# Nanobody mutants against a Fibrobacter GIY-YIG domain-containing protein

The starting design was a 126-residue nanobody modelled against a GIY-YIG domain-containing protein from Fibrobacter, lying along a target strand and touching the neighbouring helices. All structures and binding effects here were computed, and none was measured.

Target sequence: MPHFVYMLRCAGNRIYTGYAVDVEARFEQHKSGKGAKFTKAFPPQCILRQFELNSHEEALRLEARIKKLPRPQKEMLAAGDEALAAELLAGLGETLEESRARKRREKRKNITSHDD

Starting nanobody: QVQLQESGGGLVQPGSSLRLSCAASGFKFKDLAMHWVRQAPGKGPEWVSIIEGLEKTTNYATSVKGRFSISRDNPSKTLYLQMNSLRPEDSAVYYCARYKFRPRPGGGYLPGFGYRGQGTQVTVSS

Structure prediction before any mutation:
Amino acid sequence: MPHFVYMLRCAGNRIYTGYAVDVEARFEQHKSGKGAKFTKAFPPQCILRQFELNSHEEALRLEARIKKLPRPQKEMLAAGDEALAAELLAGLGETLEESRARKRREKRKNITSHDD
Amino acid sequence: QVQLQESGGGLVQPGSSLRLSCAASGFKFKDLAMHWVRQAPGKGPEWVSIIEGLEKTTNYATSVKGRFSISRDNPSKTLYLQMNSLRPEDSAVYYCARYKFRPRPGGGYLPGFGYRGQGTQVTVSS
């Protein structure tokens, strides 16, 4: 079963981020007012971008990372910025031990993450 | 059912212009942002440009900004890429696409197209 994170352009130039197994079917729900509170208030205009993930867990982690982005970065991601997308996709499938090991390596290199 | 067919490529000299077209069918074209991506021999796919569905909001890869212009005609379900001031490094197969990222077998993620046509070859050579 596929797992998607998607980004919508909504009324008032707003961006909505969501999860679905069928993005086009979910988009129709949003258009008909049966989607989310946000998209009832700000009707959807188009699907900006989709990310197909390997698992439900990875999809939820990506959705949370995208929702935390400042507005300018959400716009960059929606517009096709591949470097930002690669940053957000990095480490989605890591175990807790692998994540701790990566964070130790990043500290030794004095690398500052831009993840919010 | 979903079909995308690119056309308009060719062999041209540096500094030339080309206009690529993409005929779409089998989906609600106006509901999706559309992309151009390209792939040169021996390289992975490179994102080129996006245009949003009902709005003319666009963006471009740094390597093509100021030279390429993306557009769409929703009634005819056609996507376009106007390429000006072409350079040898623009040589590639160009694809129109609906999706950007897919999982790869064996783990990880690569830029890719959720659905695309067979592409159109652009070759820029003196």

Numbering is sequential along each chain, with no antibody scheme applied. In CDR1, binder Asp31 and Ala33 formed backbone hydrogen bonds with target Ile47. In CDR3, Phe101 did the same with target Glu52 farther along the strand, while Tyr109 rested on target Leu53 and Leu89. The binder's own Glu52, in CDR2, formed a salt bridge with target Arg9, and framework Trp47 lay against target Ala79, Gly80 and Glu82.

## E52V

The E52V change was predicted to hurt binding, so the starting design was kept. Binder Glu52 had touched target Arg9, Cys46 and Leu48, whereas the shorter valine reached only Leu48. The pose shifted: binder Glu55 took over the salt bridge with Arg9, and binder Ala33 lost its backbone bond to target Ile47. Valine may have been too short to hold this region in place.

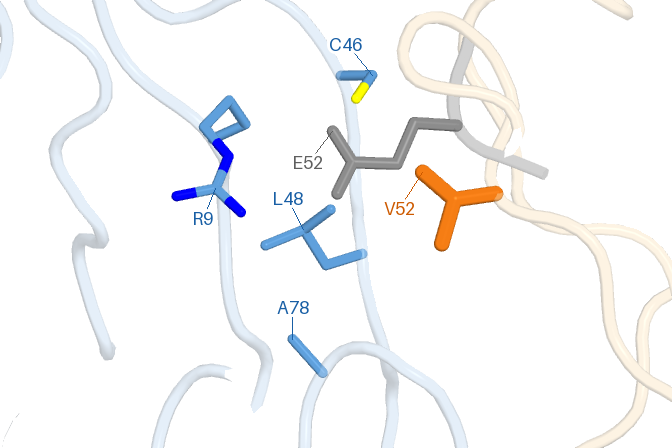
E52V beside target Arg9, Cys46 and Leu48, with the old side chain gray, the new one orange and target residues blue. Here and below, any dashes link polar atoms that lie close in one sampled model; the description keeps to bonds found in a majority of the models.

## L32Y and Y99L

Computationally, the binder carrying L32Y and Y99L bound more favorably than the start and became the best design so far. Binder Tyr32 kept leucine's contact with target Ile47 and added packing and a hydrogen bond to Glu24, although binder Arg98 lost its salt bridge there. Binder Tyr99 had only grazed target Gln50, while Leu99 bonded to its backbone and leaned on Arg49. Either mutation could have supplied the gain.

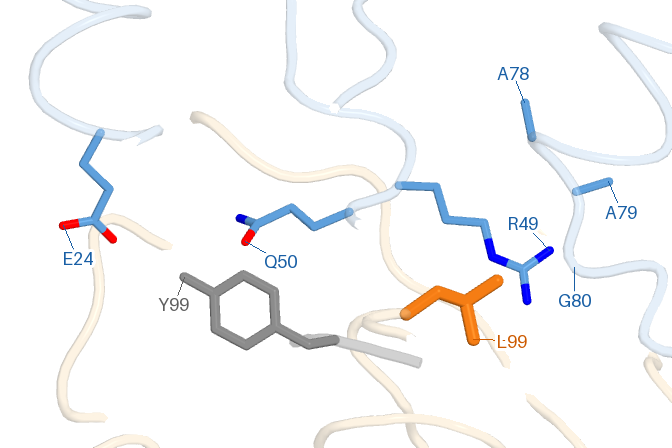
Y99L near target Arg49, Gln50 and Ala78 to Gly80.

## D31Y and E55I

The D31Y and E55I mutant was expected to match the affinity of the best design so far and was not carried forward. Binder Tyr31 lay against target Phe27, Glu28 and Lys31. Replacing aspartate removed both a like-charge approach to Glu28 and a salt bridge with Lys31, effects that may have cancelled. Binder Ile55 touched target Gln45 as glutamate had.

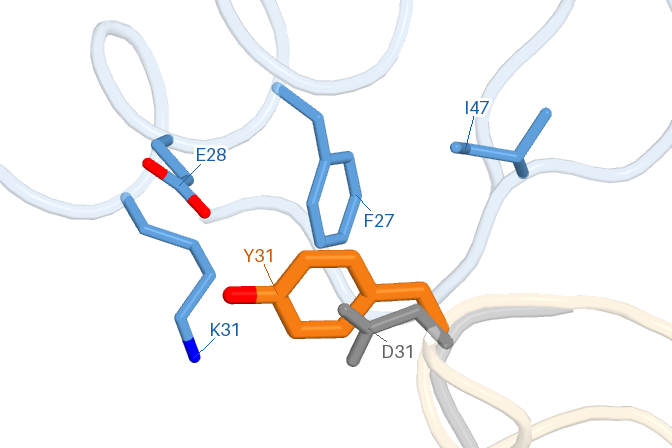
D31Y with target Phe27, Glu28, Lys31 and Ile47.

## A33S and F101Y

Together, A33S and F101Y were predicted to hurt binding severely, and both were dropped. Binder Ser33 kept alanine's contacts with target Ile47 and Leu48. Binder Tyr101 retained phenylalanine's contacts and added a hydrogen bond to target Arg49, while binder Gly112 lost one to target Glu82. The contacts did not explain so large a loss. Burying either new hydroxyl may have been costly.

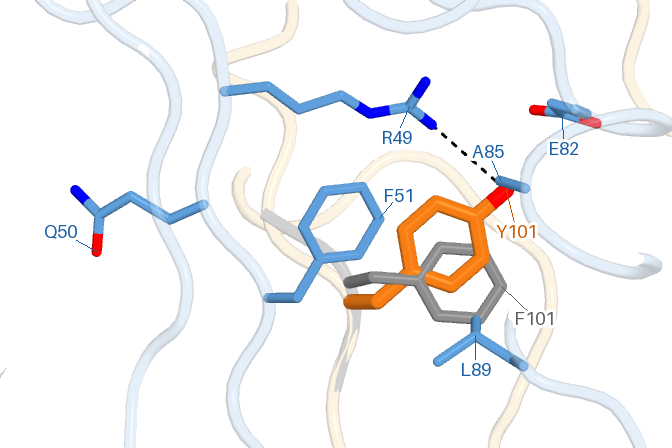
F101Y among target Arg49, Phe51, Ala85 and Leu89.

## K100H

In the model, the K100H mutant bound more favorably than the best design so far and replaced it. Binder Lys100 had formed a salt bridge with target Glu52. Histidine stayed against target Phe4 and Gln50 and hydrogen-bonded to Gln50 and Glu52. A compact polar ring apparently suited this part of the sheet better than a flexible, charged chain.

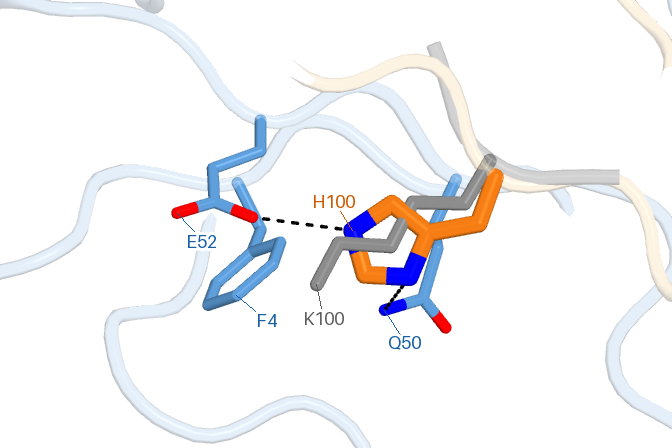
K100H against target Phe4, Gln50 and Glu52.

## L99T and F113Y

The L99T and F113Y mutant was predicted to lose affinity and was set aside. Binder Thr99 still touched target Arg49, though threonine offers less nonpolar surface than leucine. At binder position 113, packing against target Glu82 gave way to a hydrogen bond with the Gly80 backbone. Either move toward polarity could have been responsible.

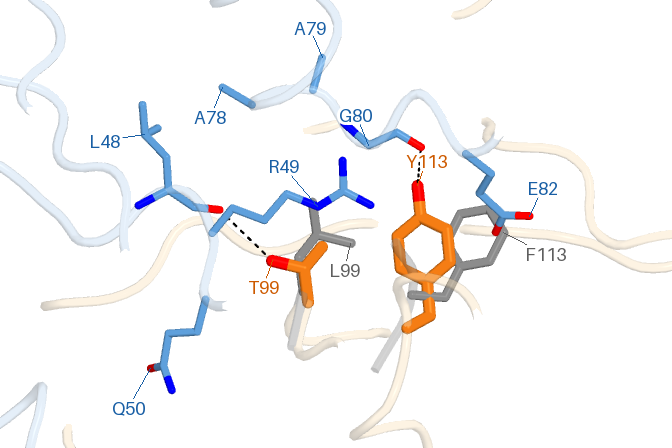
L99T and F113Y near target Arg49, Gly80 and Glu82.

## D31F and F101D

The D31F and F101D changes helped predicted binding, and both were carried forward. Binder Phe31 lay against target Phe27 and Glu28 and kept the backbone bond to Ile47, shedding the like-charge approach to Glu28 along with the Lys31 salt bridge. Binder Asp101 gave up target Leu89 but formed a salt bridge with Arg49, still touching Phe51 and pairing with the Gln50 and Glu52 backbone. The pair plausibly placed negative charge where the target accommodated it better, but neither mutation was tested alone.

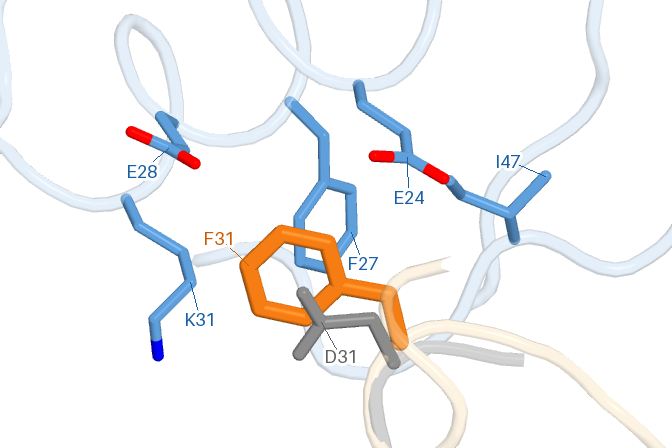
D31F beside target Glu24, Phe27, Glu28, Lys31 and Ile47.

## H100G and D101F

Computationally, the binder carrying H100G and D101F bound less favorably than the best design so far, so His100 and Asp101 stayed. Binder Gly100 only brushed target Arg49 and Gln50, losing histidine's packing and hydrogen bonds. Binder Phe101 regained target Leu89 at the expense of the Arg49 salt bridge. Both losses may have mattered, as may glycine's flexibility within a paired strand.

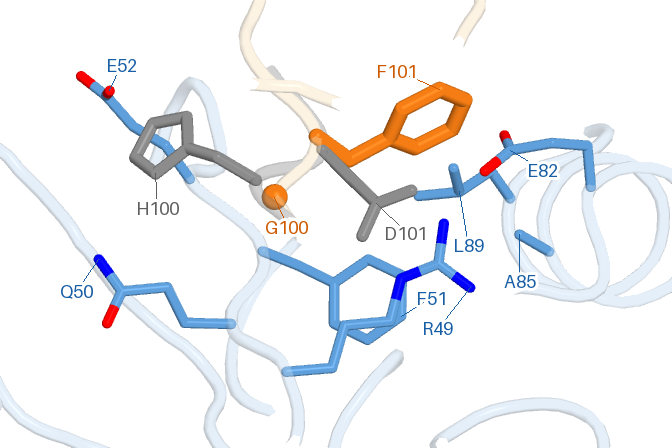
H100G and D101F along target Arg49 to Glu52, with Leu89 nearby.

## E55I

The E55I mutant was expected to keep about the same affinity and was not adopted. Glutamate and isoleucine at binder position 55 both rested on target Gln45, suggesting that the charge contributed little here.

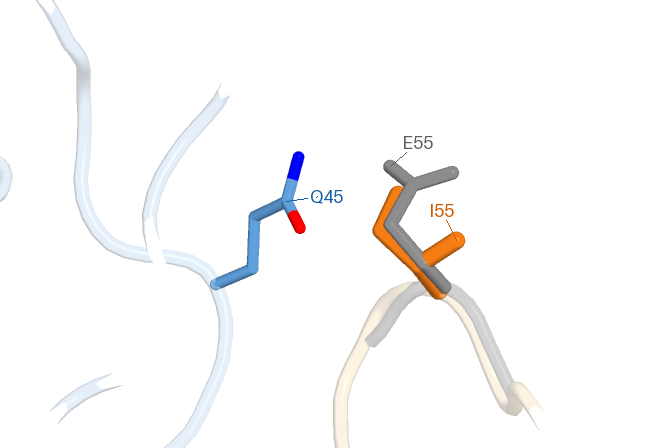
E55I next to target Gln45.

## F31Y and P111F

The F31Y and P111F changes were neutral for predicted binding, and neither was kept. Binder Tyr31 added contact with target Lys31. Binder Phe111 spread across target Glu82, Ala85, Ala86 and Leu89, where proline had met only Ala86. Meanwhile, binder Tyr109 exchanged its hydrogen bonds with target Asn54 and Glu58 for bonding to the Glu52 backbone, which may have offset the extra packing.

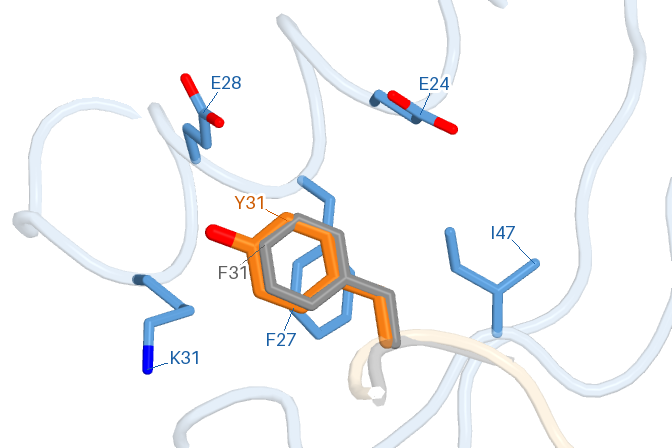
F31Y with target Phe27, Glu28, Lys31 and Ile47.

## E52L

In the model, the E52L mutant bound comparably to the best design so far, which stayed unchanged. Binder Leu52 lost the salt bridge with target Arg9 and the contact with Leu48, yet still packed against Arg9 and Cys46. Valine had reached neither, so reach seemed more important than charge, although valine was tested in an earlier background.

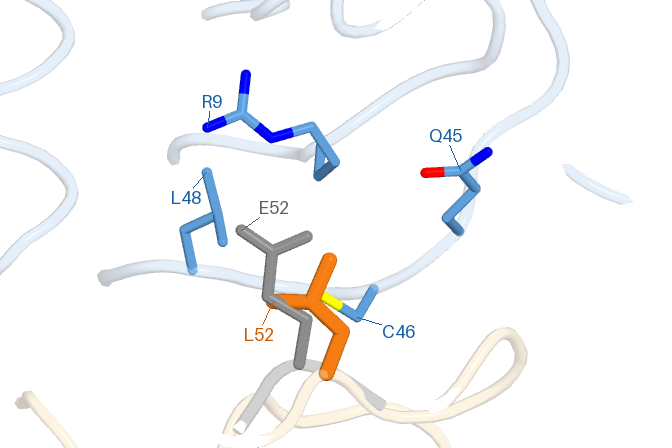
E52L near target Arg9, Gln45, Cys46 and Leu48.

## E55R and Y109P

The E55R and Y109P mutant was predicted to retain similar affinity and was not taken forward. Binder Arg55 touched target Gln45 despite the charge reversal. Binder Pro109 lost tyrosine's hydrogen bonds to target Asn54 and Glu58 but stayed on Leu53 and Leu89, hinting that those bonds added little net benefit.

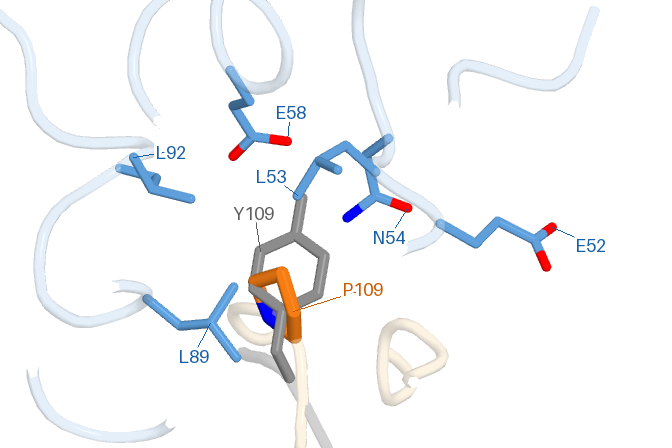
Y109P among target Leu53, Asn54, Glu58 and Leu89.

## H100Y and P111Q

The H100Y and P111Q changes made little difference to computed binding and were left out. Like histidine, binder Tyr100 lay on target Phe4 and Gln50 and hydrogen-bonded to Glu52, while binder Arg98 now supplied the bond to Gln50. Binder Gln111 extended proline's footprint to target Glu82 and Ala85. The result was consistent with another polar ring serving at binder position 100.

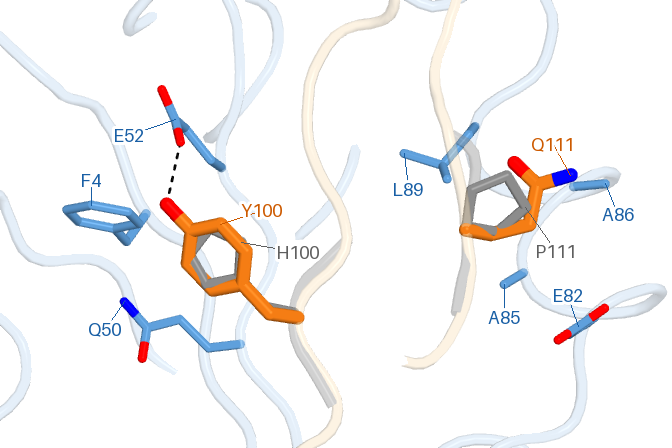
H100Y and P111Q with target Phe4, Gln50, Glu52, Glu82, Ala85 and Ala86.

## E52Y

Computationally, the binder carrying E52Y bound about as well as the best design so far, and glutamate was retained. Binder Tyr52 covered target Arg9, Cys46 and Leu48 as before, with a hydrogen bond to Arg9 replacing the salt bridge. Again, an uncharged side chain of sufficient length appeared adequate.

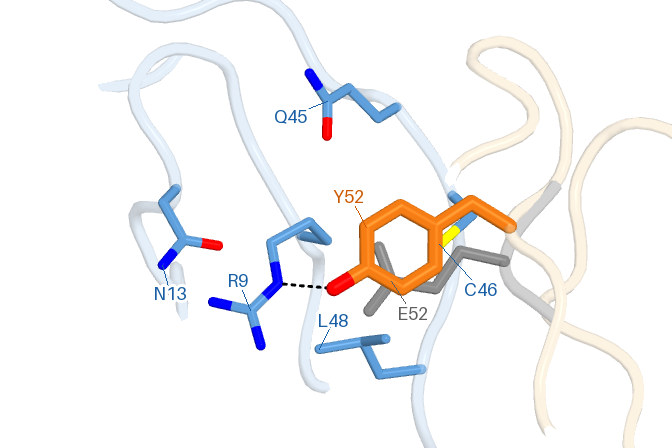
E52Y against target Arg9, Cys46 and Leu48.

## E55Q and P111I

The E55Q and P111I mutant was expected to hold roughly the same affinity and was not adopted. Binder Gln55 kept the contact with target Gln45. Binder Ile111 reached beyond target Ala86 to Glu82, Ala85 and Leu89, while binder Tyr109 lost its hydrogen bonds to target Asn54. Broader coverage of this helix again came without a net predicted gain.

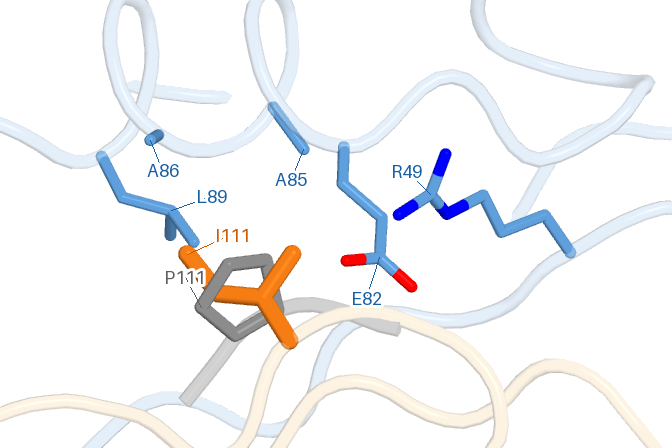
P111I beside target Glu82, Ala85, Ala86 and Leu89.

## Y109I

The Y109I change was neutral for predicted binding, so tyrosine stayed. Binder Ile109 preserved packing against target Leu53 and Leu89 without bonding to Asn54 or Glu58. This single mutation supported the view that those bonds were dispensable, perhaps because water could satisfy the same groups.

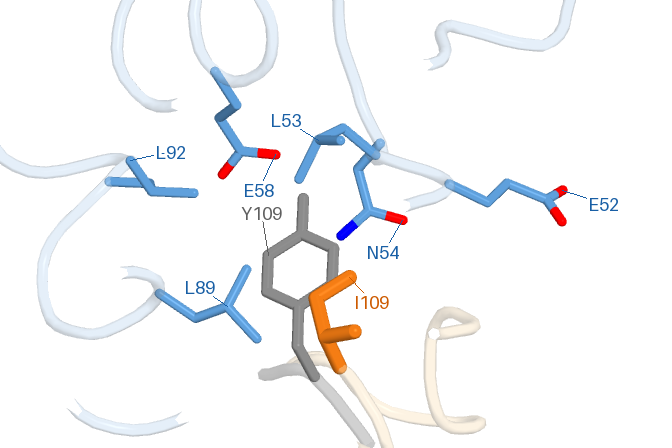
Y109I with target Leu53, Asn54, Glu58 and Leu89.

## F27L and L54H

In the model, the binder carrying F27L and L54H bound comparably to the best design so far and did not replace it. Binder position 27 only skimmed target Glu24 with either side chain. Binder His54 lost leucine's packing and backbone bond with target Gln45. Elsewhere, target Gln50 gained a backbone bond with binder Leu99 and lost its bond with binder His100. These shifts were presumably minor or compensating.

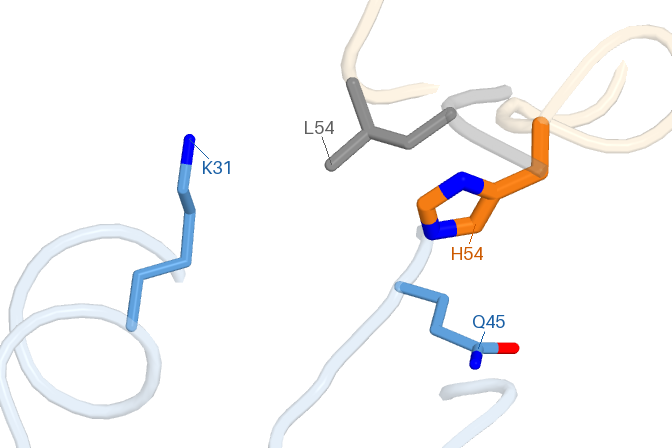
L54H near target Lys31 and Gln45.

## The final design

The best design overall was the one reached with D31F and F101D, which also carried L32Y, Y99L and K100H. It was predicted to bind far better than the start, and its interface was modelled with confidence.

Final nanobody: QVQLQESGGGLVQPGSSLRLSCAASGFKFKFYAMHWVRQAPGKGPEWVSIIEGLEKTTNYATSVKGRFSISRDNPSKTLYLQMNSLRPEDSAVYYCARLHDRPRPGGGYLPGFGYRGQGTQVTVSS

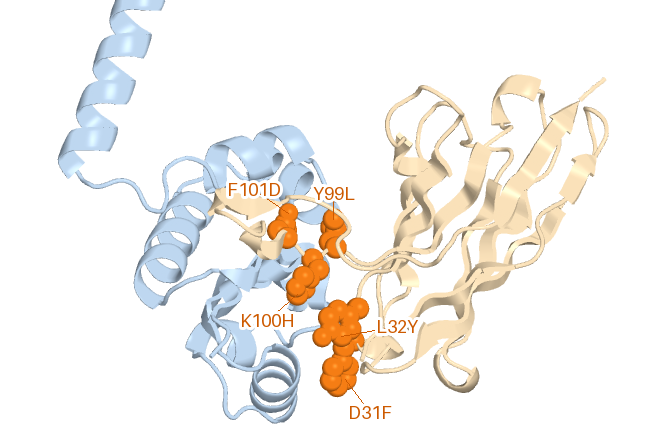
The whole final complex, with the target pale blue, the binder pale orange and side chains that differ from the start as orange spheres.

## What this target wants from a binder

The predictions favored backbone pairing along the target strand, with binder positions 31 and 33 meeting Ile47 and position 101 meeting Gln50 and Glu52. In CDR1, the favored design placed aromatic Phe31 and Tyr32 against the target helix bearing Glu24, Phe27 and Glu28. In CDR3, it had nonpolar Leu99 and acidic Asp101 at target Arg49, with a polar ring at position 100 over target Phe4 and Gln50. Only His100 was shown to improve the prediction alone, since the others arrived in pairs.

Binder position 52 appeared to need enough length to reach target Arg9 and Cys46, whether charged or not. Position 109 accepted each tested side chain, all of which touched target Leu53 and Leu89. Binder positions 55 and 111 tolerated varied chemistry without evident benefit.

The predictions argued against valine at binder position 52, against L99T with F113Y, and against stripping the His100 ring together with the Asp101 charge. Most strongly, they disfavored adding hydroxyls at positions 33 and 101 together, right where the binder paired with the target strand.